The target is a Sel1 repeat protein from Candidatus Methanomethylophilus sp. 1R26.

Target sequence: MYNLAVMYHEGEGVPKDPQKAAEWYGKASDAGHPEAQYNLGLMLLYGNEIPADPQKALSLFEKAAKAGVQDAKDAMKLARERLSDPEQ

Starting nanobody, numbered sequentially along the chain: QVQLQESGGGLVQPGGSLRLSCAASGSLGSIYLMGWYRQDPGKGRELVALIFSDGNLRYAGSVKGRFTISRDNAKNTVYLEMSSLKPEDTAVYYCNAVAFDPSRVLRSFWGQGTQVTVSS

A model of the two together, with the target as the first chain:
Amino acid sequence: MYNLAVMYHEGEGVPKDPQKAAEWYGKASDAGHPEAQYNLGLMLLYGNEIPADPQKALSLFEKAAKAGVQDAKDAMKLARERLSDPEQ
Amino acid sequence: QVQLQESGGGLVQPGGSLRLSCAASGSLGSIYLMGWYRQDPGKGRELVALIFSDGNLRYAGSVKGRFTISRDNAKNTVYLEMSSLKPEDTAVYYCNAVAFDPSRVLRSFWGQGTQVTVSS
């Protein structure tokens, strides 16, 4: 699940397909894969390839951080900044 | 191993211009994004500008029309052209890169920061 998501995300051996990457990251994330939780969280935080969802991104980063993904700790701060900034 | 080094910060008068550079050293895999954040004393890091691997750009509303992000085709170097600078732009500017490492794991890298001061 995770390796397939990365292949679609990078376009390795297949054309890039961020939508399929997100789907496979979602499946791996639901199965408890911490790096899939982190990668899907980044896609949702930035909203470049898929629609943004900073609140879901924060939840995913929290799970990944508890599982030892160090980069997820800083990503939680970025997600909280996005949520607490009204943006108007 | 992977290090981001910012340069080009300094002291400038309001209305002035600066060009920030960030060079990555070490082994980066496929780049997901590179960009710039800034931090005021006592606040969190605020997004300034991002450039994604597909070429899409993102700017904070406060810098739109004044700042331009670009990437060197020699790879792993990102620039921020800053014009019409205001005292509110005074901050430490941090370079950020998110890339797959050789083990196909996304990693986030941060520079040490470069001070930009717009005199009031």

All structures and binding outcomes here are predictions from modeled complexes, not measurements.

## Design 1: L50Q, D54T, N56F

Problem: In the starting binder, our first reference, CDR2 residue L50 rests against target Y46, while D54 and N56 hydrogen-bond to target N48. What do L50Q, D54T and N56F do?

Solution: Predicted affinity falls sharply, and no reliable binding pose emerges. Putting an amide beside the target's aromatic ring while disturbing its polar partners may remove too much support.

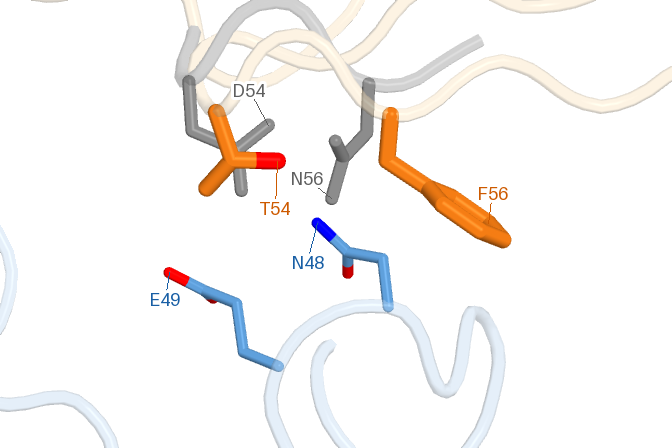
D54T and N56F near target N48 and E49, with old side chains gray, new ones orange and target residues blue. Dashes in these pictures mark polar contacts in a single prediction; only those that persist from model to model count as bonds in the text.

## Design 2: R104G, V105Y, S108N

Problem: In CDR3, R104 contacts target Y2 and V6 and forms salt bridges with E10 and E12. V105 touches target E35, and S108 meets D71. How do R104G, V105Y and S108N fare?

Solution: The design outperforms in silico and becomes the reference. Y105 spreads across target E35, Y38, V69 and D71, hydrogen-bonding to D71, and N108 bonds to Y38. The loop's backbone gains hydrogen bonds to target Y2 and N39. Together, these gains appear to outweigh the lost salt bridges.

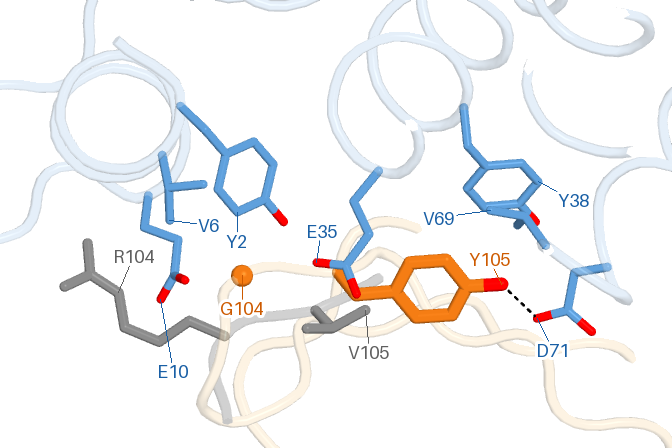
R104G and V105Y with target Y2, E10, E35, Y38 and D71.

## Design 3: L106F

Problem: Binder L106 nestles against target N39 and L42. What happens with the larger ring of L106F?

Solution: This edit is predicted to impair binding severely. F106 reaches target H9 and Y38 as well, but binder Y32 loses H9, and the backbones of S103 and Y105 lose their bonds to target Y2. The extra bulk probably pushes its neighbors out of place.

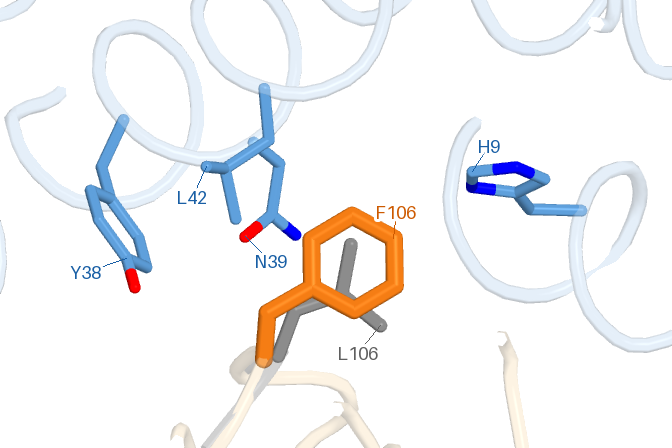
L106F among target H9, Y38, N39 and L42.

## Design 4: S53G

Problem: S53, in the binder's CDR2, only grazes target K16. Does S53G matter?

Solution: Predicted affinity rises, and the edit joins the reference. G53 makes no lasting contact. Elsewhere, target Y38 trades a hydrogen bond with binder N108 for one with the L106 backbone. The contacts offer no clear explanation, though glycine may let CDR2 bend more comfortably.

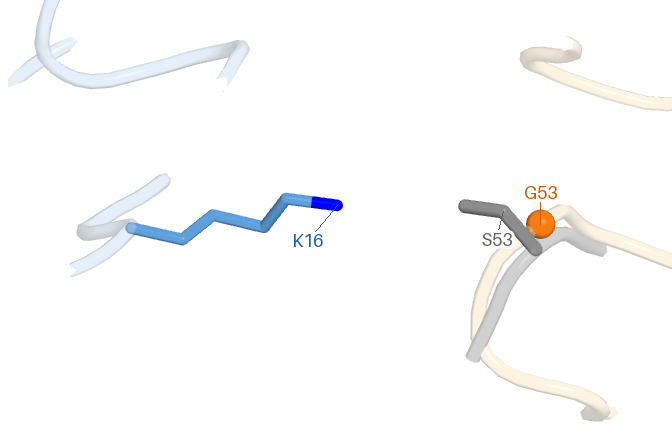
S53G near target K16.

## Design 5: F52S

Problem: Binder F52 lies against target Y46 and N48. What follows from F52S?

Solution: The design ranks far lower. Serine hardly reaches target N48, and binder D54 and N56 both lose their hydrogen bonds to it, although Y32 gains one. The ring likely both covers the target surface and positions the polar side chains around it.

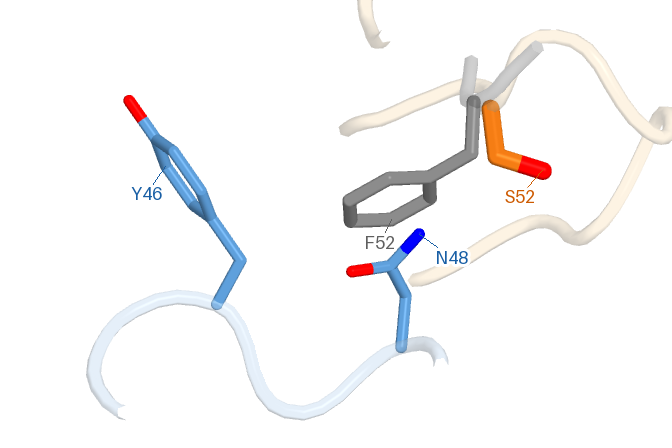
F52S beside target Y46 and N48.

## Design 6: Y32Q, S103F, G104M

Problem: In CDR1, Y32 contacts target H9, Y46 and E49. The backbones of binder S103 and G104 bond to target Y2, and G104 also to N39. How does the binder respond to Y32Q, S103F and G104M?

Solution: It underperforms badly in silico, and the model cannot place it with confidence. Losing the CDR1 ring or crowding the CDR3 turn could each be responsible.

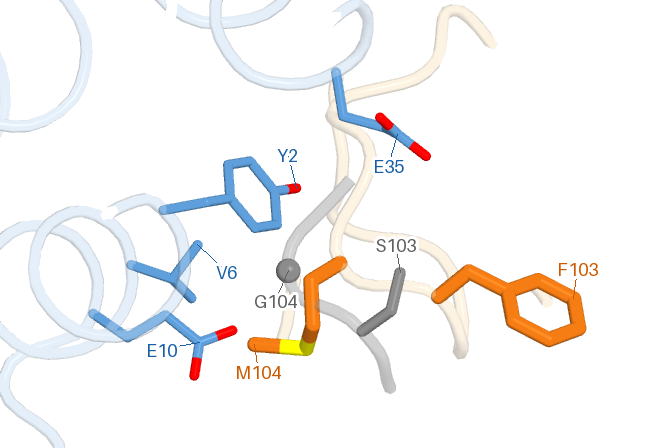
S103F and G104M with target Y2, V6, E10 and E35.

## Design 7: R58K, F100W, L106I

Problem: Binder R58 bonds to the backbone of target Y46, F100 leans on H9 and E10, and L106 sits against N39 and L42. What comes of R58K, F100W and L106I?

Solution: Predicted affinity drops steeply, leaving no trustworthy pose. Each edit keeps its chemical class but changes shape, which suggests that at least one of these sites needs a close fit.

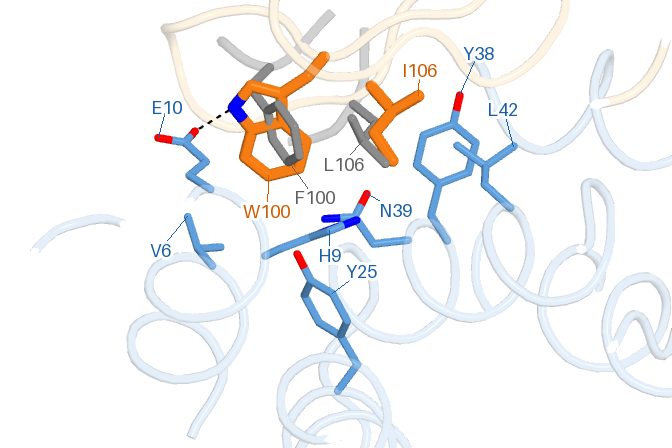
F100W and L106I near target H9, E10, N39 and L42.

## Design 8: G104R, Y105V, N108D

Problem: The backbone of binder G104 bonds to target Y2 and N39, Y105 covers the patch from E35 to D71, and N108 brushes Y38 and D71. What is the effect of G104R, Y105V and N108D?

Solution: These edits are predicted to impair binding greatly. R104 regains a salt bridge with target E12, but V105 touches only E35, and binder L106 loses its backbone bonds to Y38 and N39. D108 also brings negative charge near target D74. The salt bridge seems poor compensation for all this.

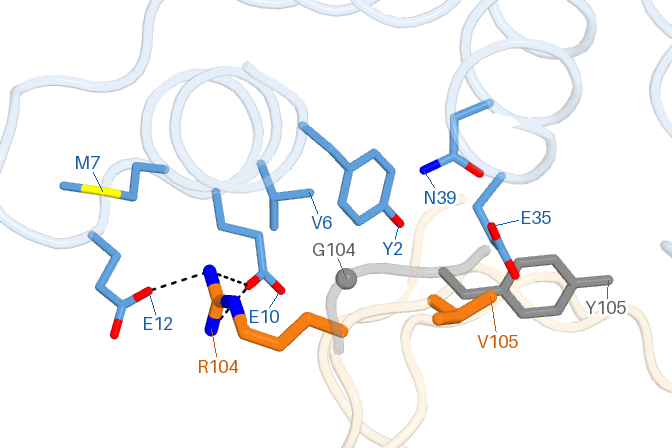
G104R and Y105V with target Y2, V6, E12, E35 and N39.

## Design 9: V98L, A99L, D101S

Problem: In CDR3, V98 just skims target L42 and Y46, while A99 and D101 have no stable partners. Where do V98L, A99L and D101S leave the design?

Solution: It ranks higher and takes over as the reference. L98 now presses against target L42, and binder Y37 gains a hydrogen bond to target Y46. L99 stays out of contact, and S101 faintly touches target E10. Better hydrophobic packing and less negative charge near an acidic surface are both plausible causes.

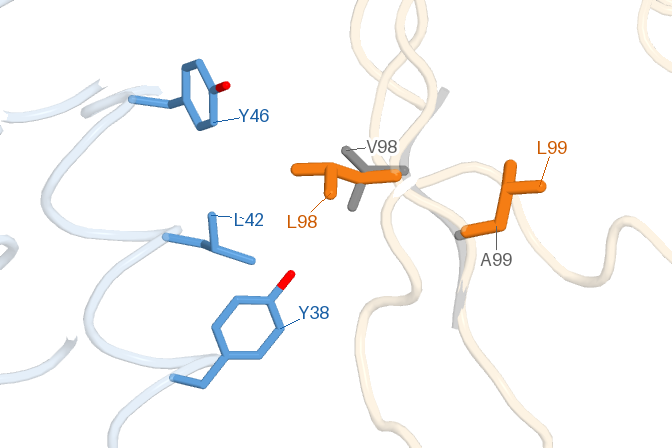
V98L and A99L near target Y38, L42 and Y46.

## Design 10: N56Q, Y105F, N108R

Problem: Binder N56 hydrogen-bonds to target N48, Y105 to D71, and N108 now to D71 and D74. What changes with N56Q, Y105F and N108R?

Solution: Predicted affinity holds about level, so the reference stays. F105 covers the same patch without the bond to target D71, hinting that the ring matters more than the hydroxyl. Q56 bonds to the backbone of target N48, and R108 reaches Y46 and L78. Gains and losses may be canceling.

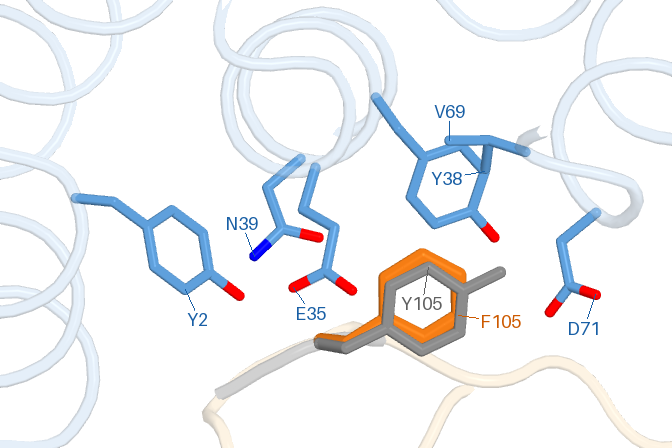
Y105F with target E35, Y38, V69 and D71.

## Design 11: L33V, F52L, S103Y

Problem: Binder L33 and F52 both contact target Y46, and the S103 backbone bonds to target Y2. How do L33V, F52L and S103Y perform?

Solution: The design falls far below the reference in silico. Y103 keeps the backbone bond, but neither V33 nor L52 stays in touch with the target, and binder D54 lets go of target N48. The smaller side chains probably leave target Y46 poorly enclosed.

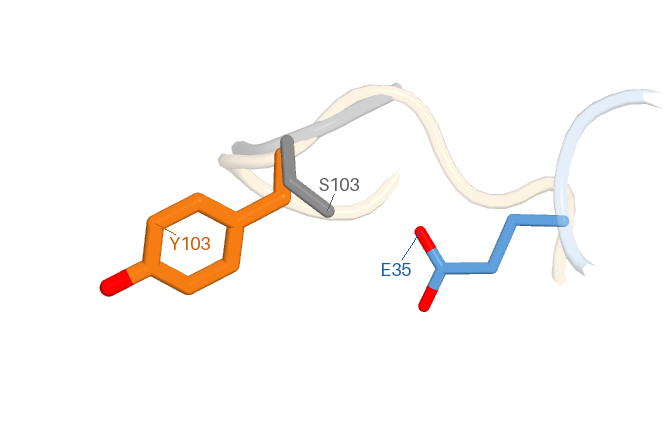
S103Y near target E35.

## Design 12: L50M, F52Y, F100Y

Problem: Binder L50 and F52 flank target Y46, while F100 lies over H9 and E10. What do L50M, F52Y and F100Y bring?

Solution: They bring a large fall in predicted affinity. M50 retains target Y46, and Y100 adds a bond to the H9 backbone. However, Y52 contacts target N48 and E49 rather than Y46, and binder D54 loses its bond to N48. Displacement of the ring at 52 is a possible cause, though it is not tested alone.

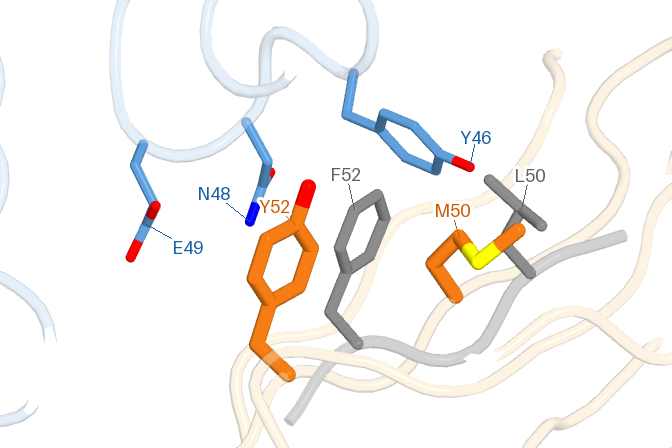
L50M and F52Y with target Y46, N48 and E49.

## Design 13: G104R, Y105F, N108S

Problem: Binder G104 bonds through its backbone to target N39, Y105 to Y2, and N108 to D71. What results from G104R, Y105F and N108S?

Solution: The design ranks much lower. R104 pairs with target E12, but binder S103 and F105 lack backbone bonds to Y2, and W110 loses target D74 and L78. Since design 10 tolerates F105, suspicion falls on R104 or S108.

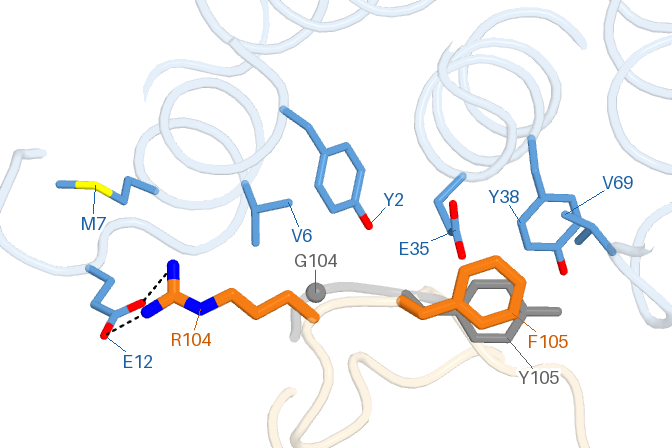
G104R and Y105F with target Y2, E12, E35 and Y38.

## Design 14: L33N

Problem: Binder L33 sits against the ring of target Y46. How does L33N, polar but similar in size, compare?

Solution: Predicted affinity plunges. N33 scarcely meets target Y46, and binder D54 and N56 lose their bonds to N48. Leucine's nonpolar contact seems to hold this whole corner of the interface in place.

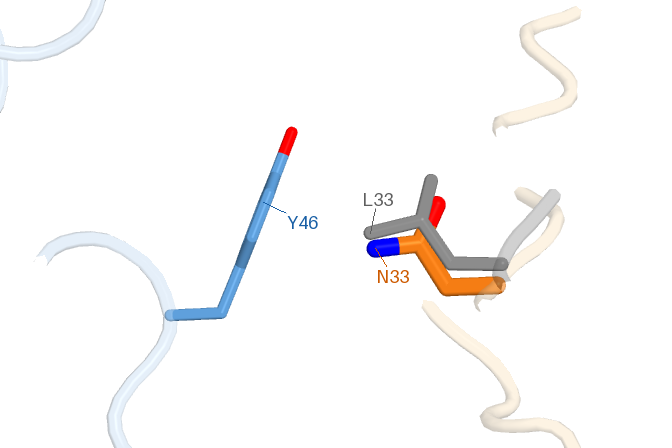
L33N beside target Y46.

## Design 15: Y32D, L33R, S101E

Problem: Binder Y32 contacts target H9 and E49, L33 touches Y46, and S101 lies at the edge of E10. What do the charges of Y32D, L33R and S101E do?

Solution: They are predicted to impair binding heavily. D32 forms a salt bridge with target K16 but sits near the like-charged E49. R33 only brushes target N48, E101 finds no partner, and binder F52 slips off Y46. Charged groups appear to be poor substitutes for the packing here.

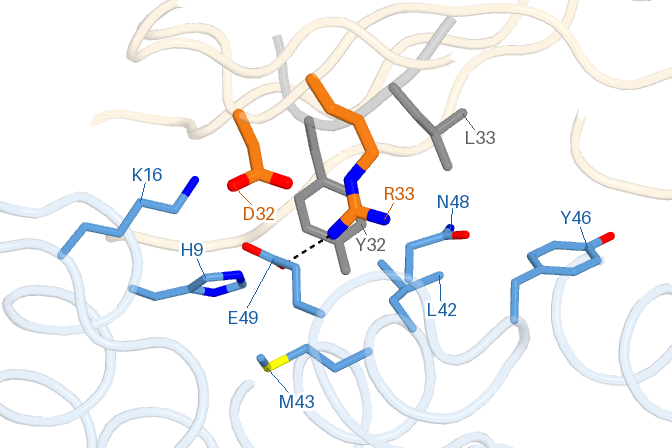
Y32D and L33R near target H9, K16, Y46, N48 and E49.

## Design 16: L98F, S103G, G104N

Problem: Binder L98 meets target L42, while the S103 and G104 backbones bond to Y2 and N39, respectively. What is the outcome of L98F, S103G and G104N?

Solution: The design underperforms by a wide margin in silico, and its pose shifts. F98 contacts target L78 instead of L42, G103 disengages, and N104 meets Y2 and V6. Binder L33 and Y37 lose their hold on target Y46. A bulkier 98 or a reshaped turn may be tilting the nanobody.

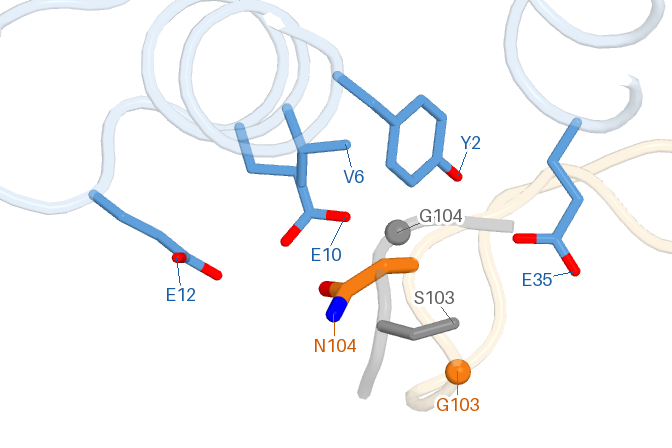
S103G and G104N near target Y2, V6, E10 and E35.

## Design 17: R58H, G104R, L106F

Problem: Binder R58 bonds to the backbone of target Y46, though it lies near the positive R82. G104 and L106 both engage target N39. How do R58H, G104R and L106F fare?

Solution: Predicted affinity falls a long way. H58 loses the bond to target Y46, and R104 pairs with E12. F106 touches more of the target, but as in design 3, the binder loses its Y32 contact with H9 and backbone bonds to Y2. Crowding is again a likely contributor.

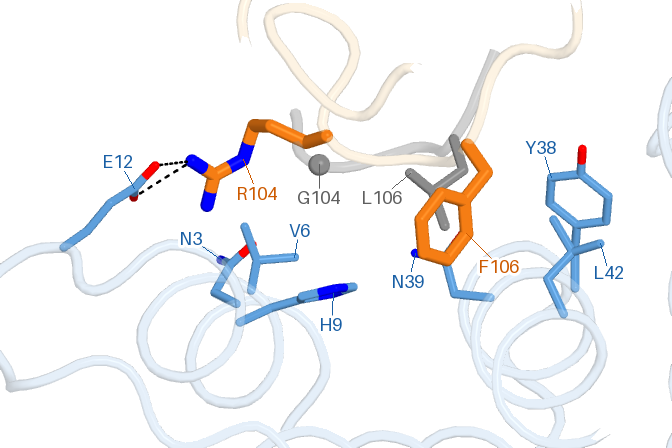
G104R and L106F with target V6, H9, E12, Y38, N39 and L42.

## What this target wants

The best is design 9, which ranks far higher than the start and has a confidently modeled interface. It carries S53G, V98L, A99L, D101S, R104G, V105Y and S108N.

Final sequence: QVQLQESGGGLVQPGGSLRLSCAASGSLGSIYLMGWYRQDPGKGRELVALIFGDGNLRYAGSVKGRFTISRDNAKNTVYLEMSSLKPEDTAVYYCNALLFSPSGYLRNFWGQGTQVTVSS

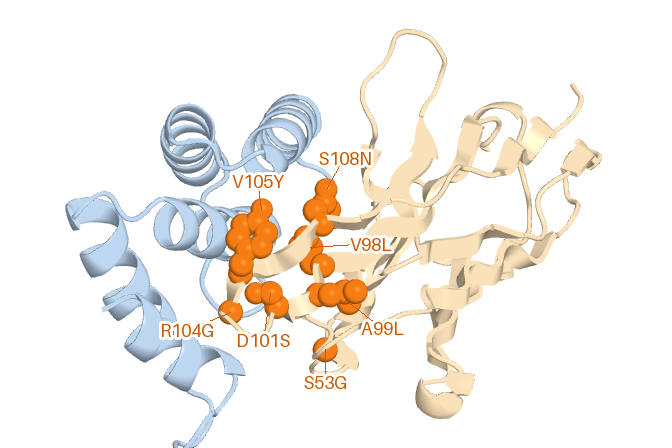
The final complex, with the target pale blue, the binder pale orange and side chains that differ from the start as orange spheres.

Around target Y46 and N48, the predictions favor nonpolar support from binder L33, L50 and F52, with hydrogen bonds from Y37, D54, N56 and R58. The evidence is clearest at 33 and 52, where a lone polar replacement is very costly. Binder Y32 and F100 supply rings against target H9, and glycine is preferred to serine at 53.

In CDR3, the predictions favor leucines at 98 and 106 against target L42, and an aromatic ring at 105 across E35, Y38, V69 and D71. Glycine at 104 accompanies a turn whose backbone bonds to target Y2 and N39, although it is never tested alone. Binder N108 and W110 complete the edge at target D71, D74 and L78.

The predictions argue against phenylalanine at 106, against stripping nonpolar cover from target Y46, and against trading close packing and backbone hydrogen bonds for salt bridges.